# Side-chain swaps in a nanobody against a DUF2200 protein

The target, a DUF2200 domain-containing protein from the Terrabacteria group: MANPKLLQMSFSRIYDAYVQKLARKGQSEQDLRTTITWLTGYSSTALQQQLDNQVSLTTFFTAMPQLNQNADKITGVICGVRVESITDPLMQRIRYLDKLVDELARGKDMAKILRA

The starting nanobody: EVQLVESGGGLVKPGGSLRLSCAASGFGGVLVTDAWFRQAPGKEREFVSAILFTGETHYADSVKGRFTISRDNAKNSLYLQMNSLRAEDTAVYYCARGSAFKDPYSPAGYAYWGQGTLVTVSS

Here is the predicted structure of the unmutated complex.
Amino acid sequence: MANPKLLQMSFSRIYDAYVQKLARKGQSEQDLRTTITWLTGYSSTALQQQLDNQVSLTTFFTAMPQLNQNADKITGVICGVRVESITDPLMQRIRYLDKLVDELARGKDMAKILRA
Amino acid sequence: EVQLVESGGGLVKPGGSLRLSCAASGFGGVLVTDAWFRQAPGKEREFVSAILFTGETHYADSVKGRFTISRDNAKNSLYLQMNSLRAEDTAVYYCARGSAFKDPYSPAGYAYWGQGTLVTVSS
């Protein structure tokens, strides 16, 4: 069961944690933004508006313009859970992003992260 | 893969102090919780302390004011400073990492566990 308080947390707090982790791994914030916009369909401007407005994690992923048509090619384990096996759509979208950021942190090529 | 290795356990007299360390290796997601649990002989594994990815900390009532959890993200390390130790603190201490979306107090929320470090508090 999801932690309800975490779902009410602003997405910007999670975004900042991603930026900090990626910086420690030598990965750019621009690649993070490219990954998010690819996954969610937000434009760069719309993403910034969501961050500035402090929208909740729930709102960010439920109001996103379009889940990438190749998102179902995101597979593998994050925090002991296989992402392709998650049945709750909101949780799966959240874990898709967490999985892709983990791949970016590990230095995987953007061409492979952004599933074709 | 994520591996967790505890160190710093040992024998200490009541009232003494120990600092436990947990070295993490490998990669995991950002939305994680790190925690310490302990297990005394013949007892179930019990929650000691957790630190959320936000930095928010949680403690079992039995250790509040005596134990302090901390994390060094640059070193990928978790610590437990244990002060004013008592005989009932004797246990094997485990570090754990799990999902930020799971209950931090429950062992079931943690996917990765260390092998443990023994702390003995005895005269």

The target site combines hydrophobic helix residues such as L6, I14 and I94, charged ones such as K21, D102 and R106, and a loop spanning I78 to G80. All structures and binding outcomes here are computed, not measured. Numbering is sequential along each chain, with no antibody scheme. Each candidate is compared with the template, the best design so far.

## 1. G29->E

Is the nanobody a worse binder after G29->E?

No, it is predicted to bind better, and becomes the template. This CDR1 glycine only grazes the target. Glutamate rests against target I78 and C79 and hydrogen-bonds to the C79 backbone, while its own backbone bonds to target D102. These gains apparently outweigh a lost backbone bond from binder V30 to target D98.

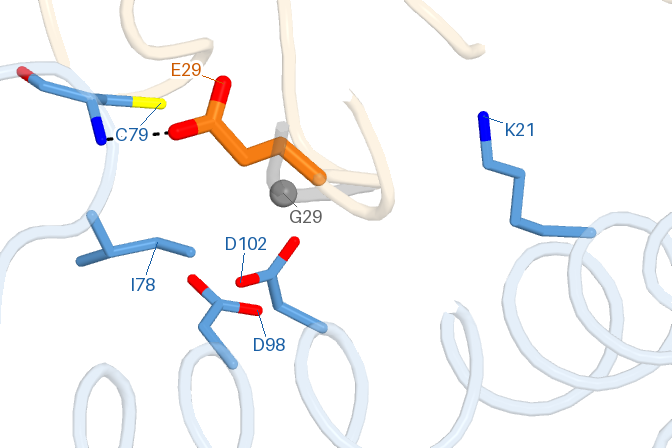
G29->E near target I78, C79 and D102, with the old side chain gray, the new one orange and target residues blue. In every panel, a dashed line is a polar contact in that particular model; the description keeps to bonds found in a majority of the models.

## 2. K102->R

Does the K102->R candidate bind better or worse than the template?

Neither: predicted binding is about the same, so the template stays. Both positive side chains at this CDR3 position merely brush target M1 and N3.

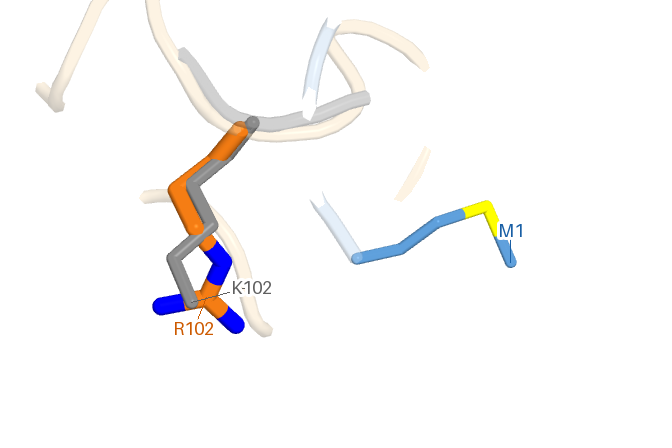
K102->R beside target M1.

## 3. V30->Y

Were the binder to carry V30->Y, how would it fare?

Likely on par with the template, which is kept. In CDR1, valine lies against target A17, Y18 and K21, whereas tyrosine meets I78 and C79. Binder E29 leaves that loop and forms salt bridges with target K21 and K25, so the rearranged contacts may balance out.

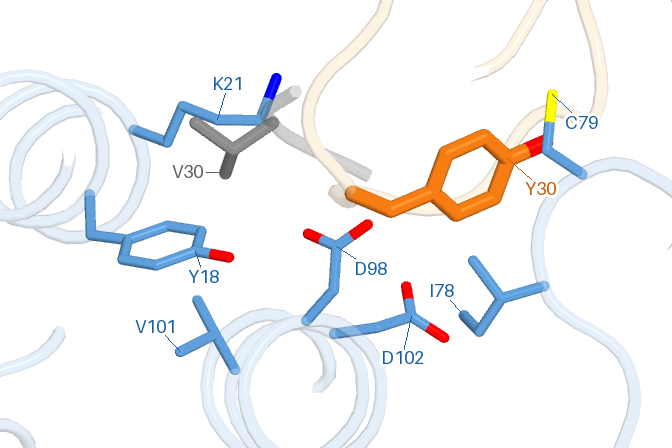
V30->Y among target Y18, K21, I78 and C79.

## 4. F53->D

Does F53->D weaken or strengthen binding?

It greatly weakens predicted binding. The CDR2 phenylalanine covers target L6, I14 and A17, and with aspartate the complex cannot be modelled reliably. A small, charged group probably suits this oily patch poorly.

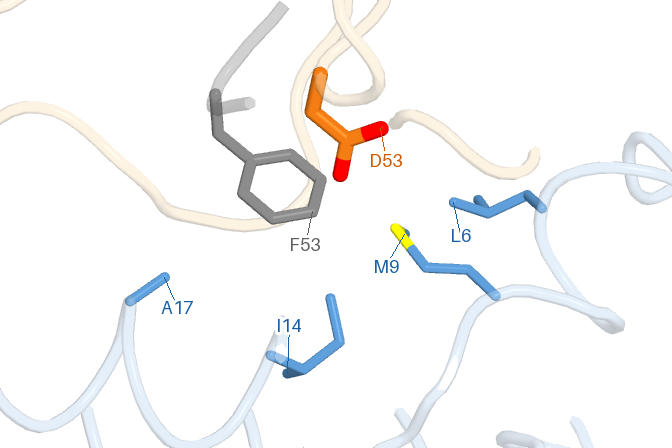
F53->D with target L6, M9, I14 and A17.

## 5. S99->R

Does S99->R make a worse binder than the template?

Yes, it is predicted to bind far worse. This CDR3 serine touches target C79 and hydrogen-bonds to R95. The arginine candidate has no dependable bound structure, though crowding and charge repulsion beside target R95 are plausible causes.

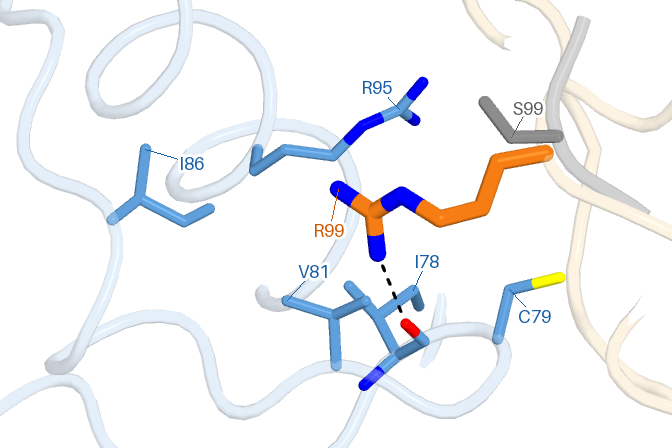
S99->R near target I78, C79 and R95.

## 6. Y112->V

For someone weighing the Y112->V candidate, is it better or worse than the template?

Worse; predicted binding drops sharply. The CDR3 tyrosine leans on target C79 and hydrogen-bonds to the G80 backbone, which the shorter valine scarcely reaches. Binder E29 also loses its bond to target D102, and binder S99 its contact with C79, suggesting that the ring supports nearby interactions.

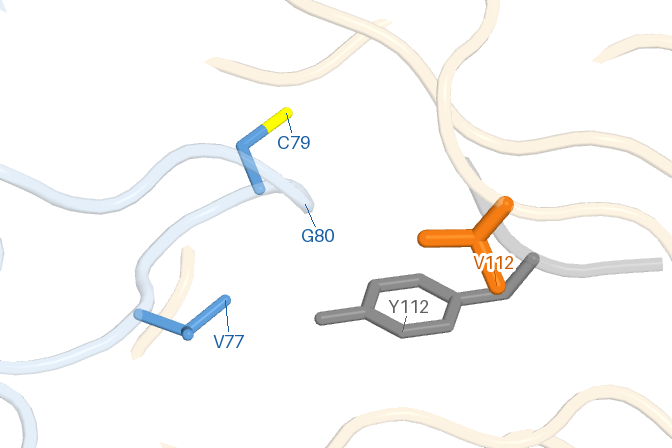
Y112->V beside target V77, C79 and G80.

## 7. E29->Y

How would a binder carrying E29->Y compare with the template?

Likely worse. Tyrosine finds no stable contact to replace glutamate's hold on target I78, C79 and D102. Binder F53 gains contact with target M9, and binder F101 a backbone bond with target A2, but these seem insufficient to compensate.

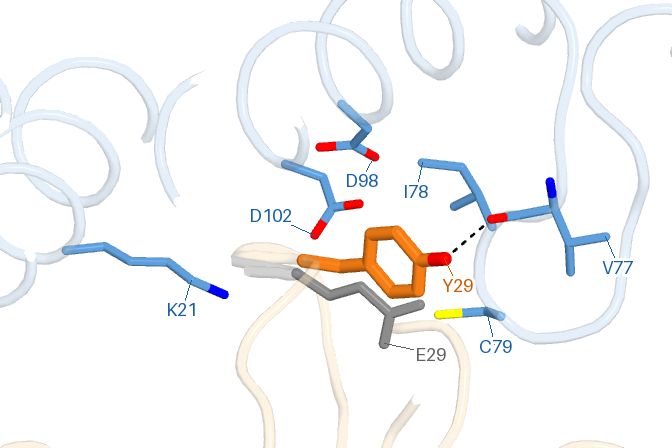
E29->Y near target I78, C79 and D102.

## 8. E56->D

Is binding weakened or strengthened by E56->D?

Neither; predicted binding holds steady, and the template is unchanged. Shortening this CDR2 side chain preserves its charge but breaks the salt bridge to target K5, so that bridge probably contributes little.

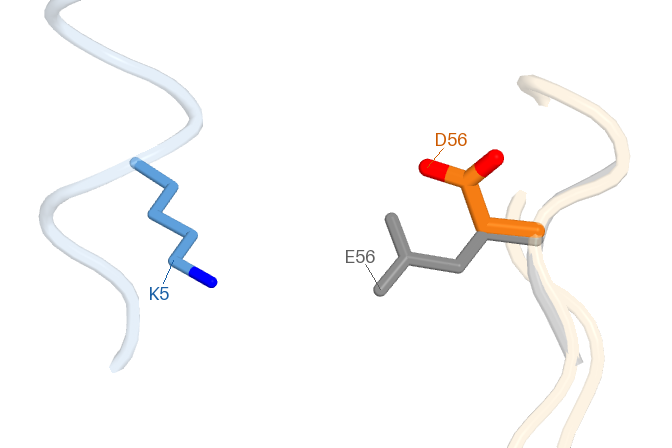
E56->D beside target K5.

## 9. F53->W

Is the binder worse than the template after F53->W?

Yes, it is expected to bind worse. Tryptophan keeps the contacts with target L6, I14 and A17 and adds M9 and R13, while binder framework residue N73 parts from target R24. The larger ring may disturb the fit, but the contacts do not clearly explain the drop.

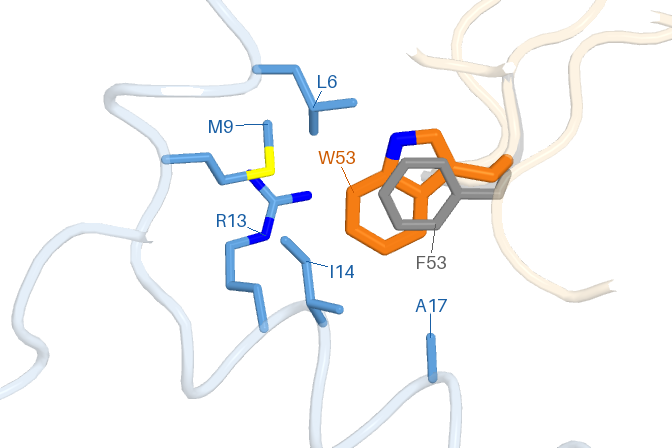
F53->W with target L6, M9, R13, I14 and A17.

## 10. E29->F

Would the E29->F candidate bind better or worse than the template?

Worse; computed binding drops. Phenylalanine touches target I78 and D102, but the C79 contact and the hydrogen bonds disappear. As with tyrosine, a ring seems a poor substitute for a flexible, polar side chain here.

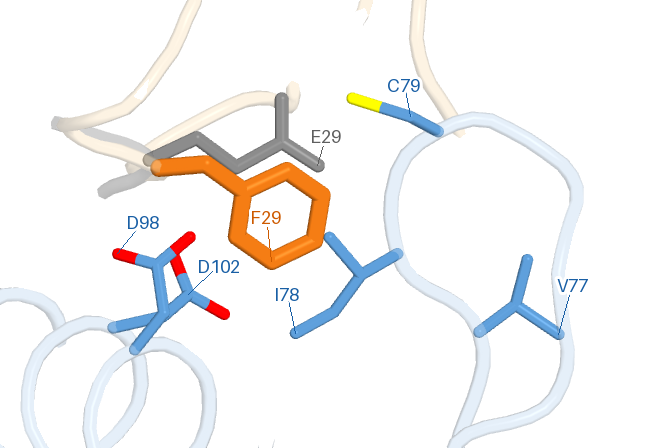
E29->F near target I78, C79 and D102.

## 11. G28->T

If the binder carried G28->T, how would it fare?

Likely better, and this candidate becomes the template. The CDR1 glycine hardly engages the target. Threonine hydrogen-bonds to target D102 and R106 and nestles against A105 and R106. The backbone of binder F27 also bonds to target K21. Together these appear to outweigh the lost contact between binder N73 and target R24.

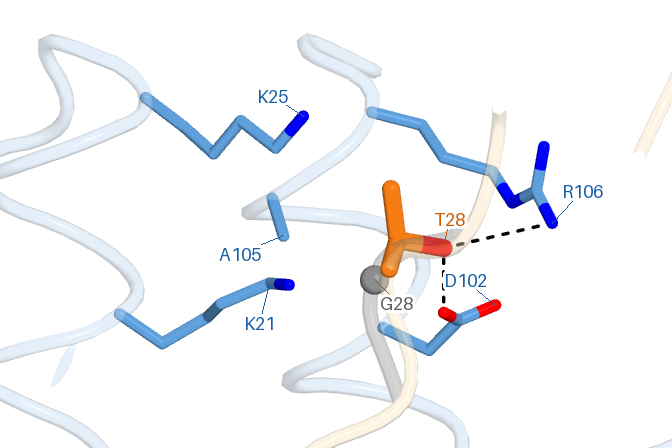
G28->T among target K21, D102, A105 and R106.

## 12. A111->Y

Does A111->Y weaken or strengthen binding?

It strengthens predicted binding and joins the template. The CDR3 alanine skims target C79 and G80, while tyrosine settles against both. That added surface seems worth more than two lost interactions with target C79: the hydrogen bond from binder E29 and the contact from binder S99.

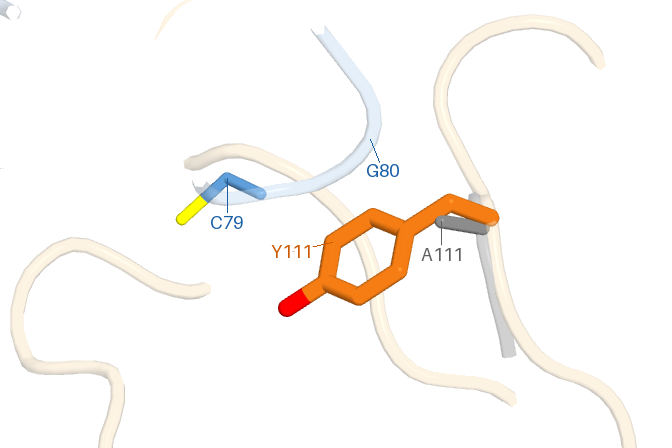
A111->Y beside target C79 and G80.

## 13. F101->V

Is the nanobody a worse binder with F101->V?

Yes, it is predicted to be far worse. This CDR3 phenylalanine sits among target L6, L7, L57, M91, I94 and R95, and its backbone bonds to that of target N3. Valine yields no trustworthy binding mode, perhaps because it is too small to fill the pocket.

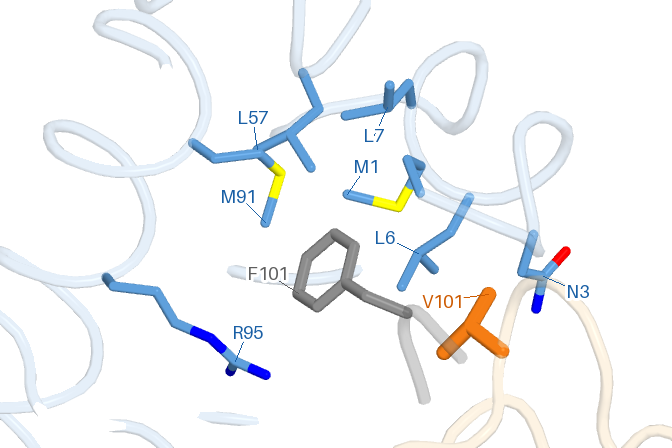
F101->V, with the variant laid onto the earlier design's pose, near target L6, L7, L57, M91 and R95.

## 14. F53->N

Does the F53->N candidate bind better or worse than the template?

Much worse, by prediction. Asparagine only grazes target L6 and I14 and loses A17. Binder L31, T54 and A100 also lose contacts with target Y18, R13 and N3, respectively. Since neutral asparagine suffers as aspartate does, missing hydrophobic bulk is a likely shared cause.

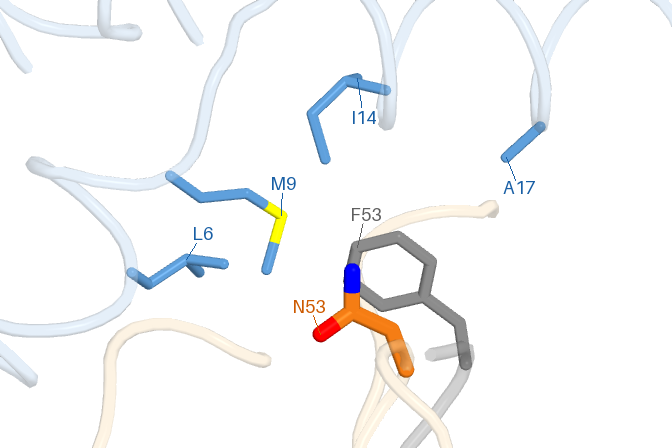
F53->N with target L6, M9, I14 and A17.

## 15. F101->I

Were the binder to carry F101->I, how would it compare?

Likely far worse than the template. Isoleucine retains the backbone bond to target N3 and touches L6 and R95, but loses L7, L57, M91 and I94. Hydrophobicity without the ring's reach appears inadequate.

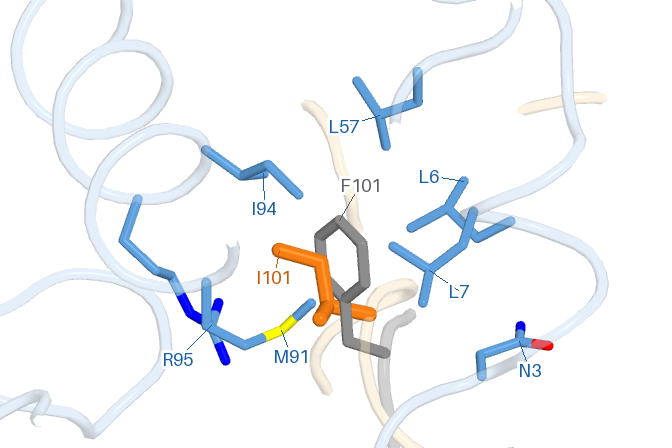
F101->I among target L6, L7, L57, M91, I94 and R95.

## 16. F101->P

Does F101->P weaken or strengthen binding?

It weakens modelled binding severely. Proline has a backbone hydrogen bond to target N3 but none of the pocket contacts. The nanobody shifts, separating binder T28 from target R106 and binder L31 from target Y18. New contacts from binder F53 to target N3 and K5 apparently cannot replace the anchoring ring.

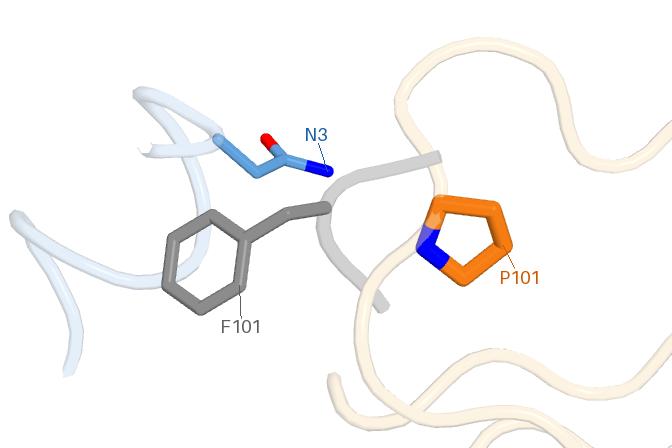
F101->P near target N3, with the old binder laid onto the new pose.

## What does this target want from a binder?

The best design carries G28->T + E29 in place of glycine (G29->E) + A111->Y, and is predicted to bind far better than the start, with a confidently modelled interface.

Its sequence: EVQLVESGGGLVKPGGSLRLSCAASGFTEVLVTDAWFRQAPGKEREFVSAILFTGETHYADSVKGRFTISRDNAKNSLYLQMNSLRAEDTAVYYCARGSAFKDPYSPAGYYYWGQGTLVTVSS

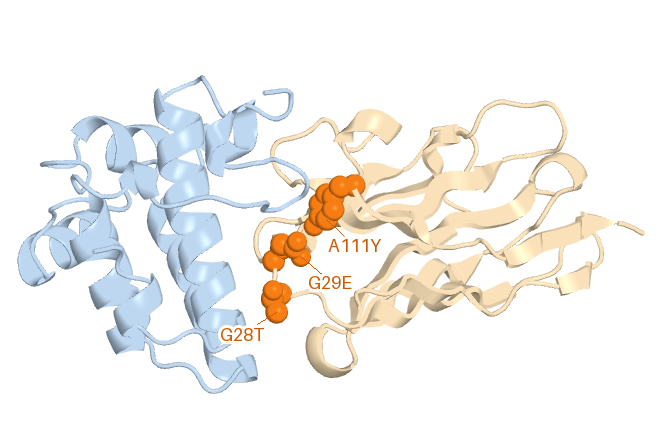
The final complex, with the target pale blue, the binder pale orange and side chains that differ from the start as orange spheres.

The predictions favor phenylalanine at binder positions 101 and 53, the first in the pocket around target L57, M91 and I94, the second over target L6, I14 and A17. They disfavor valine, isoleucine and proline at 101, and small polar residues or, less severely, tryptophan at 53.

Around these anchors, the gains come from extending tiny residues that hardly reach the target. Binder 28 suits threonine, which bonds to target D102 and R106. Binder 29 prefers glutamate to aromatic rings beside target I78 and C79, while binder 111 benefits from tyrosine against target C79 and G80.

The predictions also favor serine over arginine at binder 99, next to target R95, and tyrosine over valine at binder 112, although Y112 is not among the final design's main contacts. Binder positions 30, 56 and 102 tolerate the swaps tried, without predicted gain.